# Side-chain swaps in an antibody Fv against a DUF551 domain-containing protein

The target, a DUF551 domain-containing protein: MSDWQDIATAPLDGTEILLASIGQTFDGVPVPPRVTLGHYTVGDELLRDAGDCGGACRCPEYEEIEPFWMSWDGGFTDENPPTHWQPLPAPPTE

The starting Fv, its heavy chain (HC) and light chain (LC) each numbered sequentially: VH: QVQLVQSGAEVKKPGASVKVSCKASGYTFTDYNIHWVRQAPGQGLEWMGYIFPRYGLAKYNEKFKGKATMTSDTSASTAYMELSSLRSDDTAVYYCARIDGGTGGALGYWGQGTTVTVSS VL: DIVMTQSPSTLSASVGDRVTITCKASQSILDYLAWYQQKPGKAPKLLISDASTLQSGVPSRFSGSGSGTEFTLTISSLQPDDFATYFCQQAITKTMTFGQGTKLEIK

The two are predicted to dock like this:
């Protein structure tokens, strides 16, 4: 398997890493495993356009949002948070 | 069940803009990114970026920053991609796609494609 | 960005042939590689994820193998429906990238 580490040790600085959500339950029901590339949101990712255009407007109003784990298939939720991580593969030596 | 249905073909002149839509159904729209991929005539596939509809968060391939703007309307379960300052080399088929929720970022669900032709 | 290089660019084959298409990544992508089939005028269709996992509804004559930087797609007995262009893809880094494609043509 792998160098999977507890999510509590993951970088929170926006570094791209592999995220895993395994062994989760919601209201006693097992949640399917999820493994994907992701990062903890930082910087401009914490600002949501608060205009009333449904996101289609270039209104300059912004609201701060709570940081979360973002990934290729979408953001992680409270219902299925990441549980483990590992770093991306190093560049090849040969 | 997951379906992505795109808007129809567009013919534009250089300097114009175009907005392609991608209507999603069969899943919770705000839980998943919508990715955009282009294919120029006779060429391969090129990832352009994605929109995360829950927060309106877009991420772009650096190549397409300033060219593409990705947005969504969560009430309509629809993602949009606007291409600005069109040039003839923007002629391509543009696909929306979604990852199937598995490992490694495989795009399991694709729209039918929208052909954008830019000619003078 | 990870460069995905496919070979060959064009492959001519007959119905019933065994064909192999190769994809090389410029750095390790572990086993997180996908293969797609695309026919003219149609969207790509996902065939294989995670290097070797065959997608639902894909015929068993398709198989994938490899890890790290070298991957293969094999069609064990080519059928008329298999003449198409094939792409490999990685999404383990910030920029998802595809191979340039392999066009499989009837001989």
């Amino acid at each position: 398997m792998s160098d999977w580490q507890d999510i509590a040790t993951a970088p929170l600085d926006g570094t791209e890493i592999l995220l895993a959500s395994i062994g989760q339950t919601f209201d006693g029901v097992p949640v399917p495993p999820r493994v994907t590339l992701g990062h903890y949101t930082v910087g401009d990712e914490l600002l949501r356009d608060a205009g009333d255009c449904g996101g289609a407007c270039r209104c300059p109003e912004y609201e701060e949002i709570e940081p979360f784990w973002m990934s290729w298939d979408g953001g992680f939720t409270d219902e299925n948070p990441p549980t483990h991580w590992q770093p991306l593969p190093a560049p090849p030596t040969e | 069940q997951v379906q992505l249905v795109q808007s129809g073909a567009e013919v534009k002149k250089p300097g114009a803009s175009v907005k392609v839509s991608c209507k999603a159904s069969g899943y919770t729209f705000t839980d998943y990114n919508i990715h955009w991929v282009r294919q120029a005539p006779g060429q391969g596939l090129e990832w352009m970026g994605y929109i995360f509809p829950r927060y309106g968060l877009a991420k772009y391939n650096e190549k397409f920053k300033g060219k593409a703007t990705m947005t969504s309307d969560t009430s309509a379960s629809t993602a949009y991609m606007e291409l600005s300052s069109l040039r003839s080399d923007d002629t391509a088929v543009y696909y929306c796609a979604r990852i199937d929720g598995g490992t490694g970022g495989a795009l399991g669900y694709w729209g039918q494609g929208t052909t954008v032709t830019v000619s003078s | 960005d990870i460069v995905m290089t496919q070979s060959p660019s064009t492959l001519s084959a007959s119905v019933g042939d065994r064909v192999t298409i190769t994809c090389k990544a410029s750095q390790s992508i572990l086993d997180y590689l996908a293969w797609y089939q695309q026919k003219p005028g149609k969207a790509p269709k996902l065939l294989i994820s995670d290097a070797s996992t065959l997608q639902s509804g894909v015929p068993s004559r398709f198989s994938g193998s490899g890890s790290g930087t070298e991957f293969t797609l094999t069609i064990s007995s080519l059928q008329p429906d298999d003449f198409a262009t094939y792409f490999c893809q990685q999404a383990i880094t910030k920029t998802m990238t595809f191979g340039q494609g392999t066009k499989l043509e009837i001989k």

All structures and the effects of all swaps were inferred from computational predictions, not measured.

## The heavy-chain loops

Round 1 put histidine in place of HC Thr103, in CDR-H3. The variant's predicted engagement with the target faded. Threonine had rested against target Val35, whereas the histidine variant could not be placed reliably. The larger ring may have fitted poorly beside that strand, and the starting design remained the incumbent.

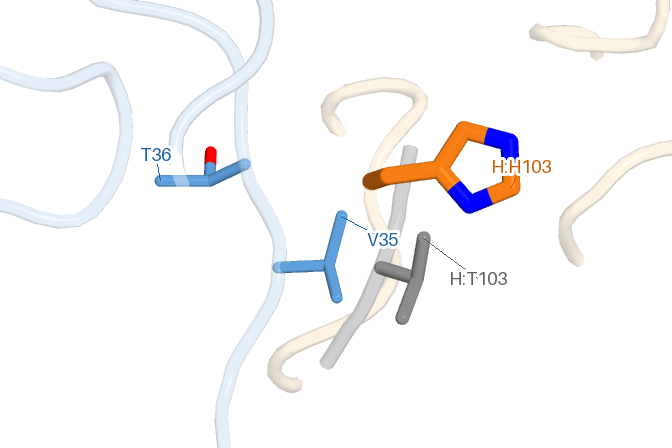
Histidine (new, orange) in place of HC Thr103 (old, gray), with target Val35 and Thr36 (blue). Each close-up shows one of several predicted models, with close polar atoms joined by dashes; the description keeps to bonds found in a majority of the models.

Round 2 combined arginine in place of HC Ile99, in CDR-H3, with valine in place of LC Lys94, in CDR-L3. The pair likely made a looser binder than the incumbent. Isoleucine had lain against target Trp72 and Asp73, and lysine against target Glu16. No dependable model emerged, but burying a charge beside tryptophan or removing one near glutamate could each have been costly.

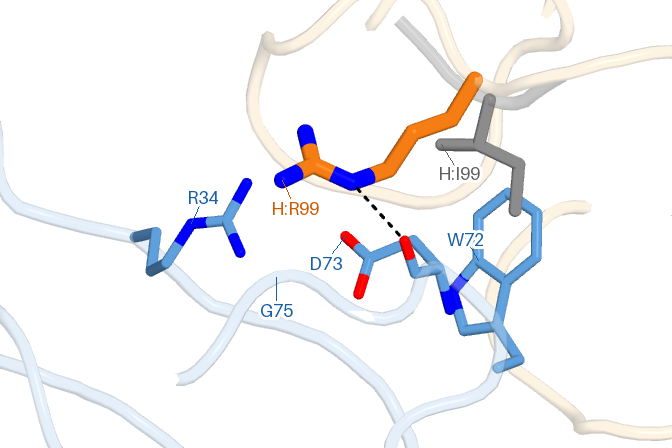
Arginine in place of HC Ile99, with target Arg34, Trp72 and Asp73.

Round 3 tried glycine in place of HC Leu57, in CDR-H2. Against the incumbent, predicted binding was weaker. Leucine had covered target Glu45 and Met70. The variant's position was uncertain, but glycine, having no side chain, presumably gave up that packing.

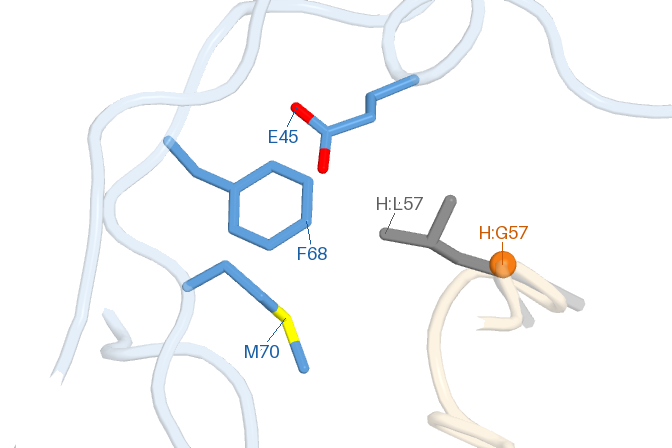
Glycine in place of HC Leu57, overlaid on the earlier pose, with target Glu45, Phe68 and Met70.

Round 4 introduced lysine in place of HC Tyr32, in CDR-H1. With this swap, modelled binding appeared enhanced. Tyrosine had simply leaned on target Asp73, while lysine formed a salt bridge with it. That attraction apparently outweighed any repulsion from nearby target Arg34, and the variant became the incumbent.

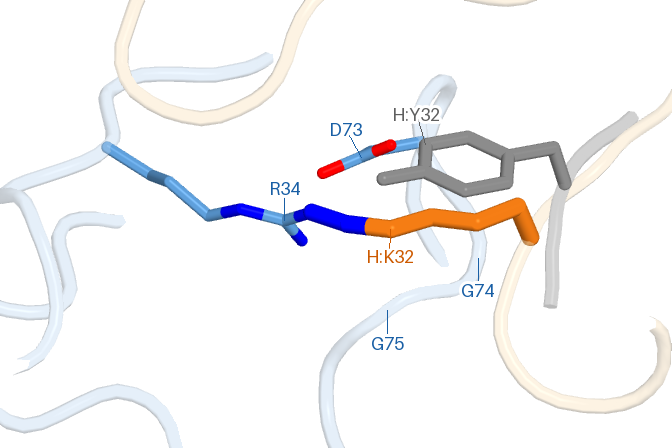
Lysine in place of HC Tyr32, with target Arg34 and Asp73.

Round 5 paired threonine in place of HC Tyr55, in CDR-H2, with aspartate in place of HC Gly101, in CDR-H3. What they produced was far weaker predicted binding. Tyrosine had met target Ile65 and Phe68, and glycine had grazed target Arg34. Lost aromatic packing or a stiffer loop might have been responsible, but the swaps were not separated and the variant gave no trustworthy structure.

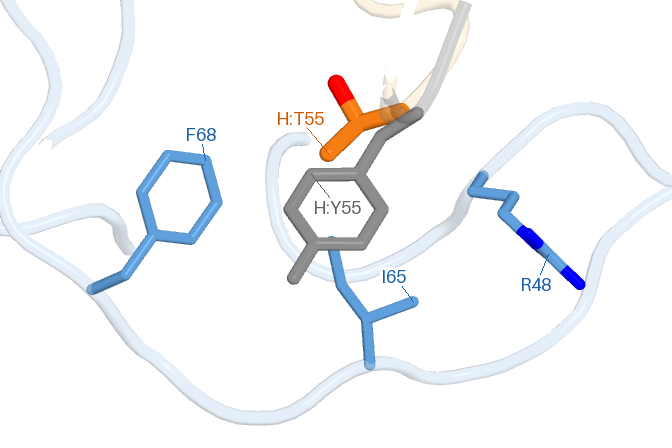
Threonine in place of HC Tyr55, with target Arg48, Ile65 and Phe68.

## The target's proline-rich tail and strands

Round 6 put leucine in place of LC Ser28, in CDR-L1. Predicted binding went up. Serine had only brushed target Pro89, whereas leucine settled against target Pro91, a suitable nonpolar partner. The Fv also shifted: HC Leu57 reached target Phe68, HC Thr103 gained a backbone hydrogen bond with target Leu37, and LC Ile92 left target Pro89. The benefit may therefore have been partly indirect. The swap was carried forward.

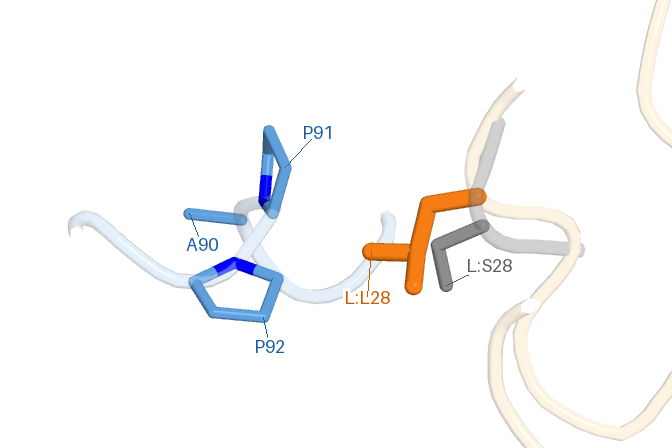
Leucine in place of LC Ser28, the old binder overlaid on the new pose, with target Ala90, Pro91 and Pro92.

Round 7 tried glutamate in place of HC Thr103. This variant's engagement with the target was predicted to fade. Glutamate kept the contact with target Val35 and the backbone bond to Leu37, but traded packing against Thr36 for a hydrogen bond from its own backbone. These small differences did not clearly explain the loss, although stripping water from a carboxylate may have contributed.

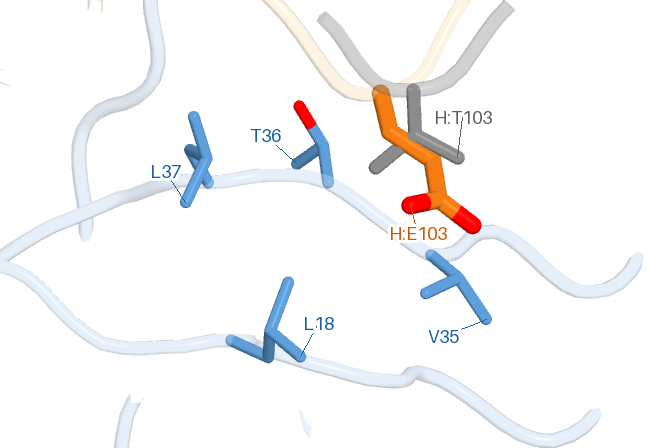
Glutamate in place of HC Thr103, with target Val35, Thr36 and Leu37.

Round 8 combined arginine in place of HC Phe52 with asparagine in place of HC Leu57, both in CDR-H2. Together they were predicted to make a much looser binder than the incumbent. Phenylalanine had spanned target Phe68, Met70, Gly74 and Gly75, while leucine had touched target Glu45 and Phe68. The variant found no convincing position, plausibly because polar side chains now faced a largely nonpolar patch.

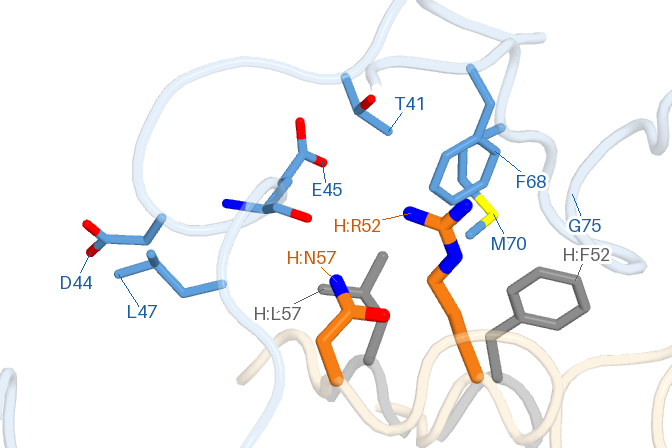
Arginine in place of HC Phe52 and asparagine in place of HC Leu57, overlaid on the earlier pose, with target Glu45, Phe68 and Met70.

Round 9 brought threonine in place of HC Asn33, in CDR-H1, and valine in place of HC Thr103. In their presence, computed binding appeared essentially unaffected. The new threonine kept hydrogen bonds to the backbone of target Trp72 and Asp73 but lost the one to Ser71. Valine, shaped like the threonine it replaced, preserved that residue's contacts and added a backbone hydrogen bond to target Thr36. Elsewhere, HC Tyr50 left target Trp72, and HC Lys59 lost its salt bridge with target Glu45. Gains and losses may have cancelled, and the incumbent stood.

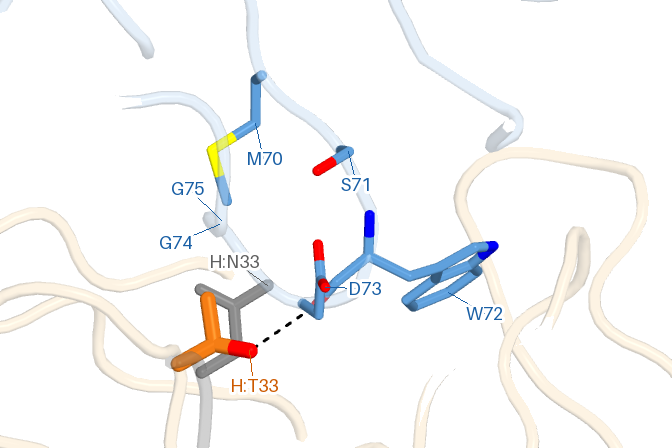
Threonine in place of HC Asn33, with target Ser71, Trp72 and Asp73.

Round 10 paired lysine in place of HC Gly104, in CDR-H3, with phenylalanine in place of LC Tyr32, in CDR-L1. The result was tighter predicted binding. Glycine had scarcely reached target Leu37, whereas lysine lay against target Val35. The LC ring, now without its hydroxyl, moved from target Leu37 to Leu18 and Thr36.

As the Fv shifted, LC Gln27 met target Pro92, and LC Ile92 moved from target Leu88 to Pro89. The contacts that HC Leu57 and HC Thr103 had gained with target Phe68 and Leu37 in round 6 disappeared. Better nonpolar packing along the strands was a plausible cause, though neither swap could be credited alone. Both entered the incumbent.

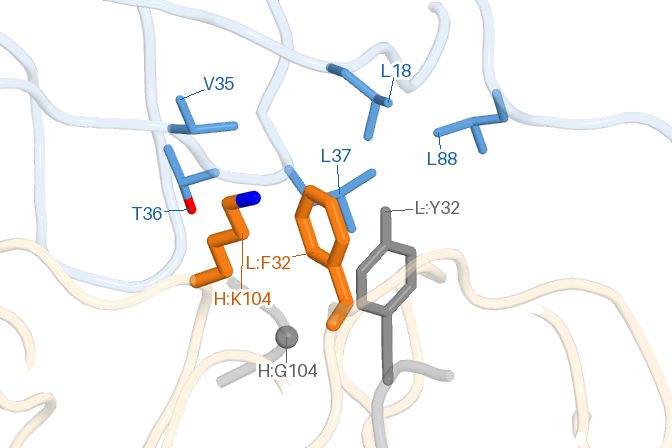
Phenylalanine in place of LC Tyr32 and lysine in place of HC Gly104, with target Leu18, Val35, Thr36 and Leu37.

## Around target Phe68 and Trp72

Round 11 tried histidine in place of HC Tyr55 and arginine in place of HC Gly102, in CDR-H3. Predicted binding stayed about level. Histidine met target Ile65 and Phe68 as tyrosine had, suggesting that a smaller ring could serve. Neither residue at HC position 102 made lasting contact with the target. The incumbent was retained.

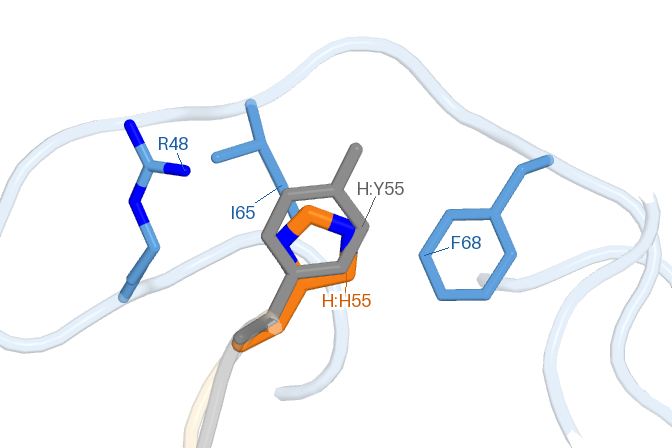
Histidine in place of HC Tyr55, with target Arg48, Ile65 and Phe68.

Round 12 put tyrosine in place of HC Ile99 and leucine in place of HC Gly102. The variant's modelled engagement faded sharply. Tyrosine still touched target Trp72 and Asp73, and leucine skimmed target Pro33, where glycine had held no steady contact. The contacts did not explain so large a loss; crowding or an altered loop shape were possibilities.

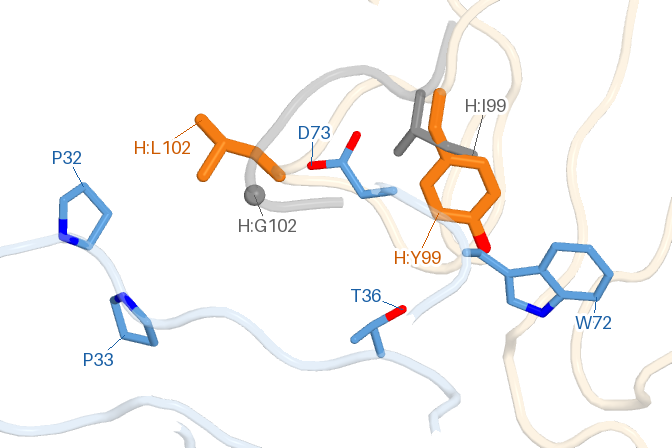
Tyrosine in place of HC Ile99 and leucine in place of HC Gly102, with target Pro33, Trp72 and Asp73.

Round 13 combined serine in place of HC Gly101 with tyrosine in place of HC Gly105, both in CDR-H3. The prediction was a far looser binder than the incumbent. The glycines had lightly touched target Asp73 and Trp72, respectively, and the variant could not be positioned with confidence. One or both sites may have needed glycine's small size or backbone freedom.

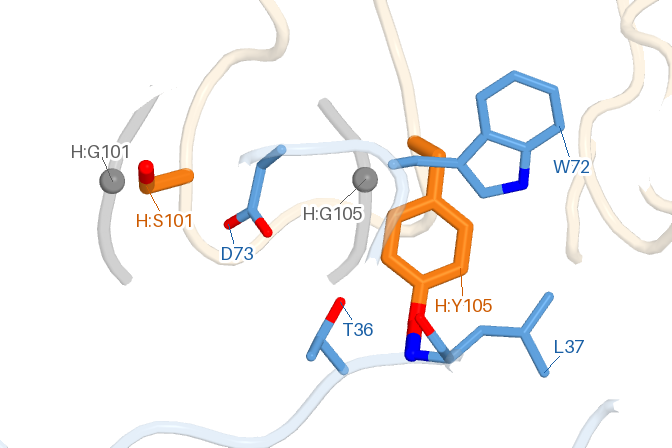
Tyrosine in place of HC Gly105 and serine in place of HC Gly101, with target Leu37, Trp72 and Asp73.

Round 14 introduced tyrosine in place of HC Phe52. Compared with the incumbent, predicted binding was roughly equivalent. The ring still covered target Phe68, Met70, Gly74 and Gly75, and its hydroxyl bonded to the Gly75 backbone. HC Arg54 also gained a backbone hydrogen bond to target Arg48. The new bonds perhaps only replaced bonds to water, and phenylalanine was kept.

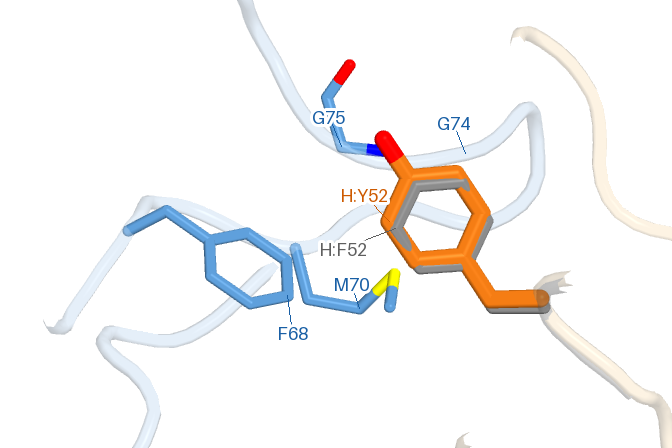
Tyrosine in place of HC Phe52, with target Phe68, Met70, Gly74 and Gly75.

Round 15 paired lysine in place of HC Leu57 with isoleucine in place of LC Lys94. Predicted binding went down steeply. The new lysine stayed against target Glu45 and hydrogen-bonded to the backbone of target Asp44 and Leu47, but gave up Met70. Isoleucine still touched target Glu16, now without a complementary charge. HC Phe52 also lost target Gly75, and the salt bridge from HC Lys59 to target Glu45 broke. The added hydrogen bonds apparently could not repay these losses, whichever swap mattered more.

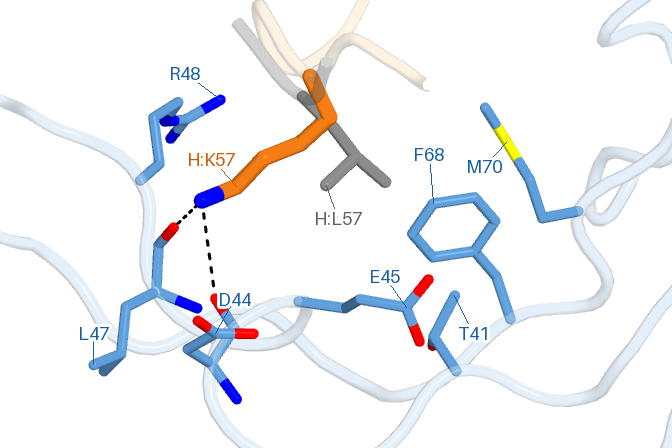
Lysine in place of HC Leu57, with target Asp44, Glu45, Leu47 and Met70.

Round 16 tried tyrosine in place of HC Asn33. With this swap, modelled binding appeared greatly diminished. Asparagine had hydrogen-bonded to the target backbone at Ser71, Trp72 and Asp73, and the variant yielded no reliable arrangement. Since threonine had been tolerated in round 9, the ring was probably too large for the site.

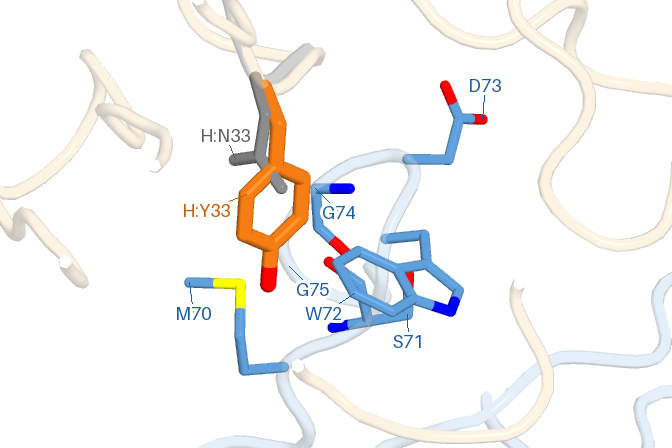
Tyrosine in place of HC Asn33, overlaid on the earlier pose, with target Ser71, Trp72 and Asp73.

## The whole interface

The best design was the incumbent from round 10: VH: QVQLVQSGAEVKKPGASVKVSCKASGYTFTDKNIHWVRQAPGQGLEWMGYIFPRYGLAKYNEKFKGKATMTSDTSASTAYMELSSLRSDDTAVYYCARIDGGTKGALGYWGQGTTVTVSS VL: DIVMTQSPSTLSASVGDRVTITCKASQLILDFLAWYQQKPGKAPKLLISDASTLQSGVPSRFSGSGSGTEFTLTISSLQPDDFATYFCQQAITKTMTFGQGTKLEIK

It carried lysine in place of both HC Tyr32 and HC Gly104, leucine in place of LC Ser28, and phenylalanine in place of LC Tyr32. Its predicted binding was far better than the starting design's, and its interface was modelled with moderate confidence.

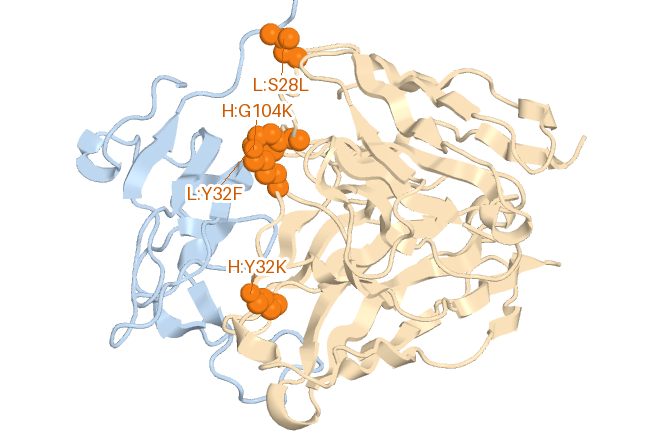
The final complex, with the target pale blue, the binder pale orange and the side chains that differ from the start as orange spheres.

The predictions favored a binder that surrounded target Trp72 with HC His35, Trp47, Tyr50 and Ile99 and with LC Ala91 and Met96. Beside this core, they favored a small hydrogen-bonding residue at HC 33 and a positive charge at HC 32, facing target Asp73. The target's Ile65, Phe68 and Met70 patch suited rings at HC 52 and 55 and leucine at HC 57, while HC Lys59 and LC Lys94 faced target glutamates. Nonpolar packing from LC 28 suited the target's prolines, and HC Lys104 with LC Phe32, tested only together, suited its strands.

The predictions disfavored bulk at HC 33, loss of the side chain at HC 57, and histidine or glutamate instead of a compact, branched residue at HC 103. Less certainly, because the swaps came in pairs, they argued against charged or strongly polar residues at HC 52 and 57, larger residues at HC 99, and replacing the glycines at HC 101 and 105.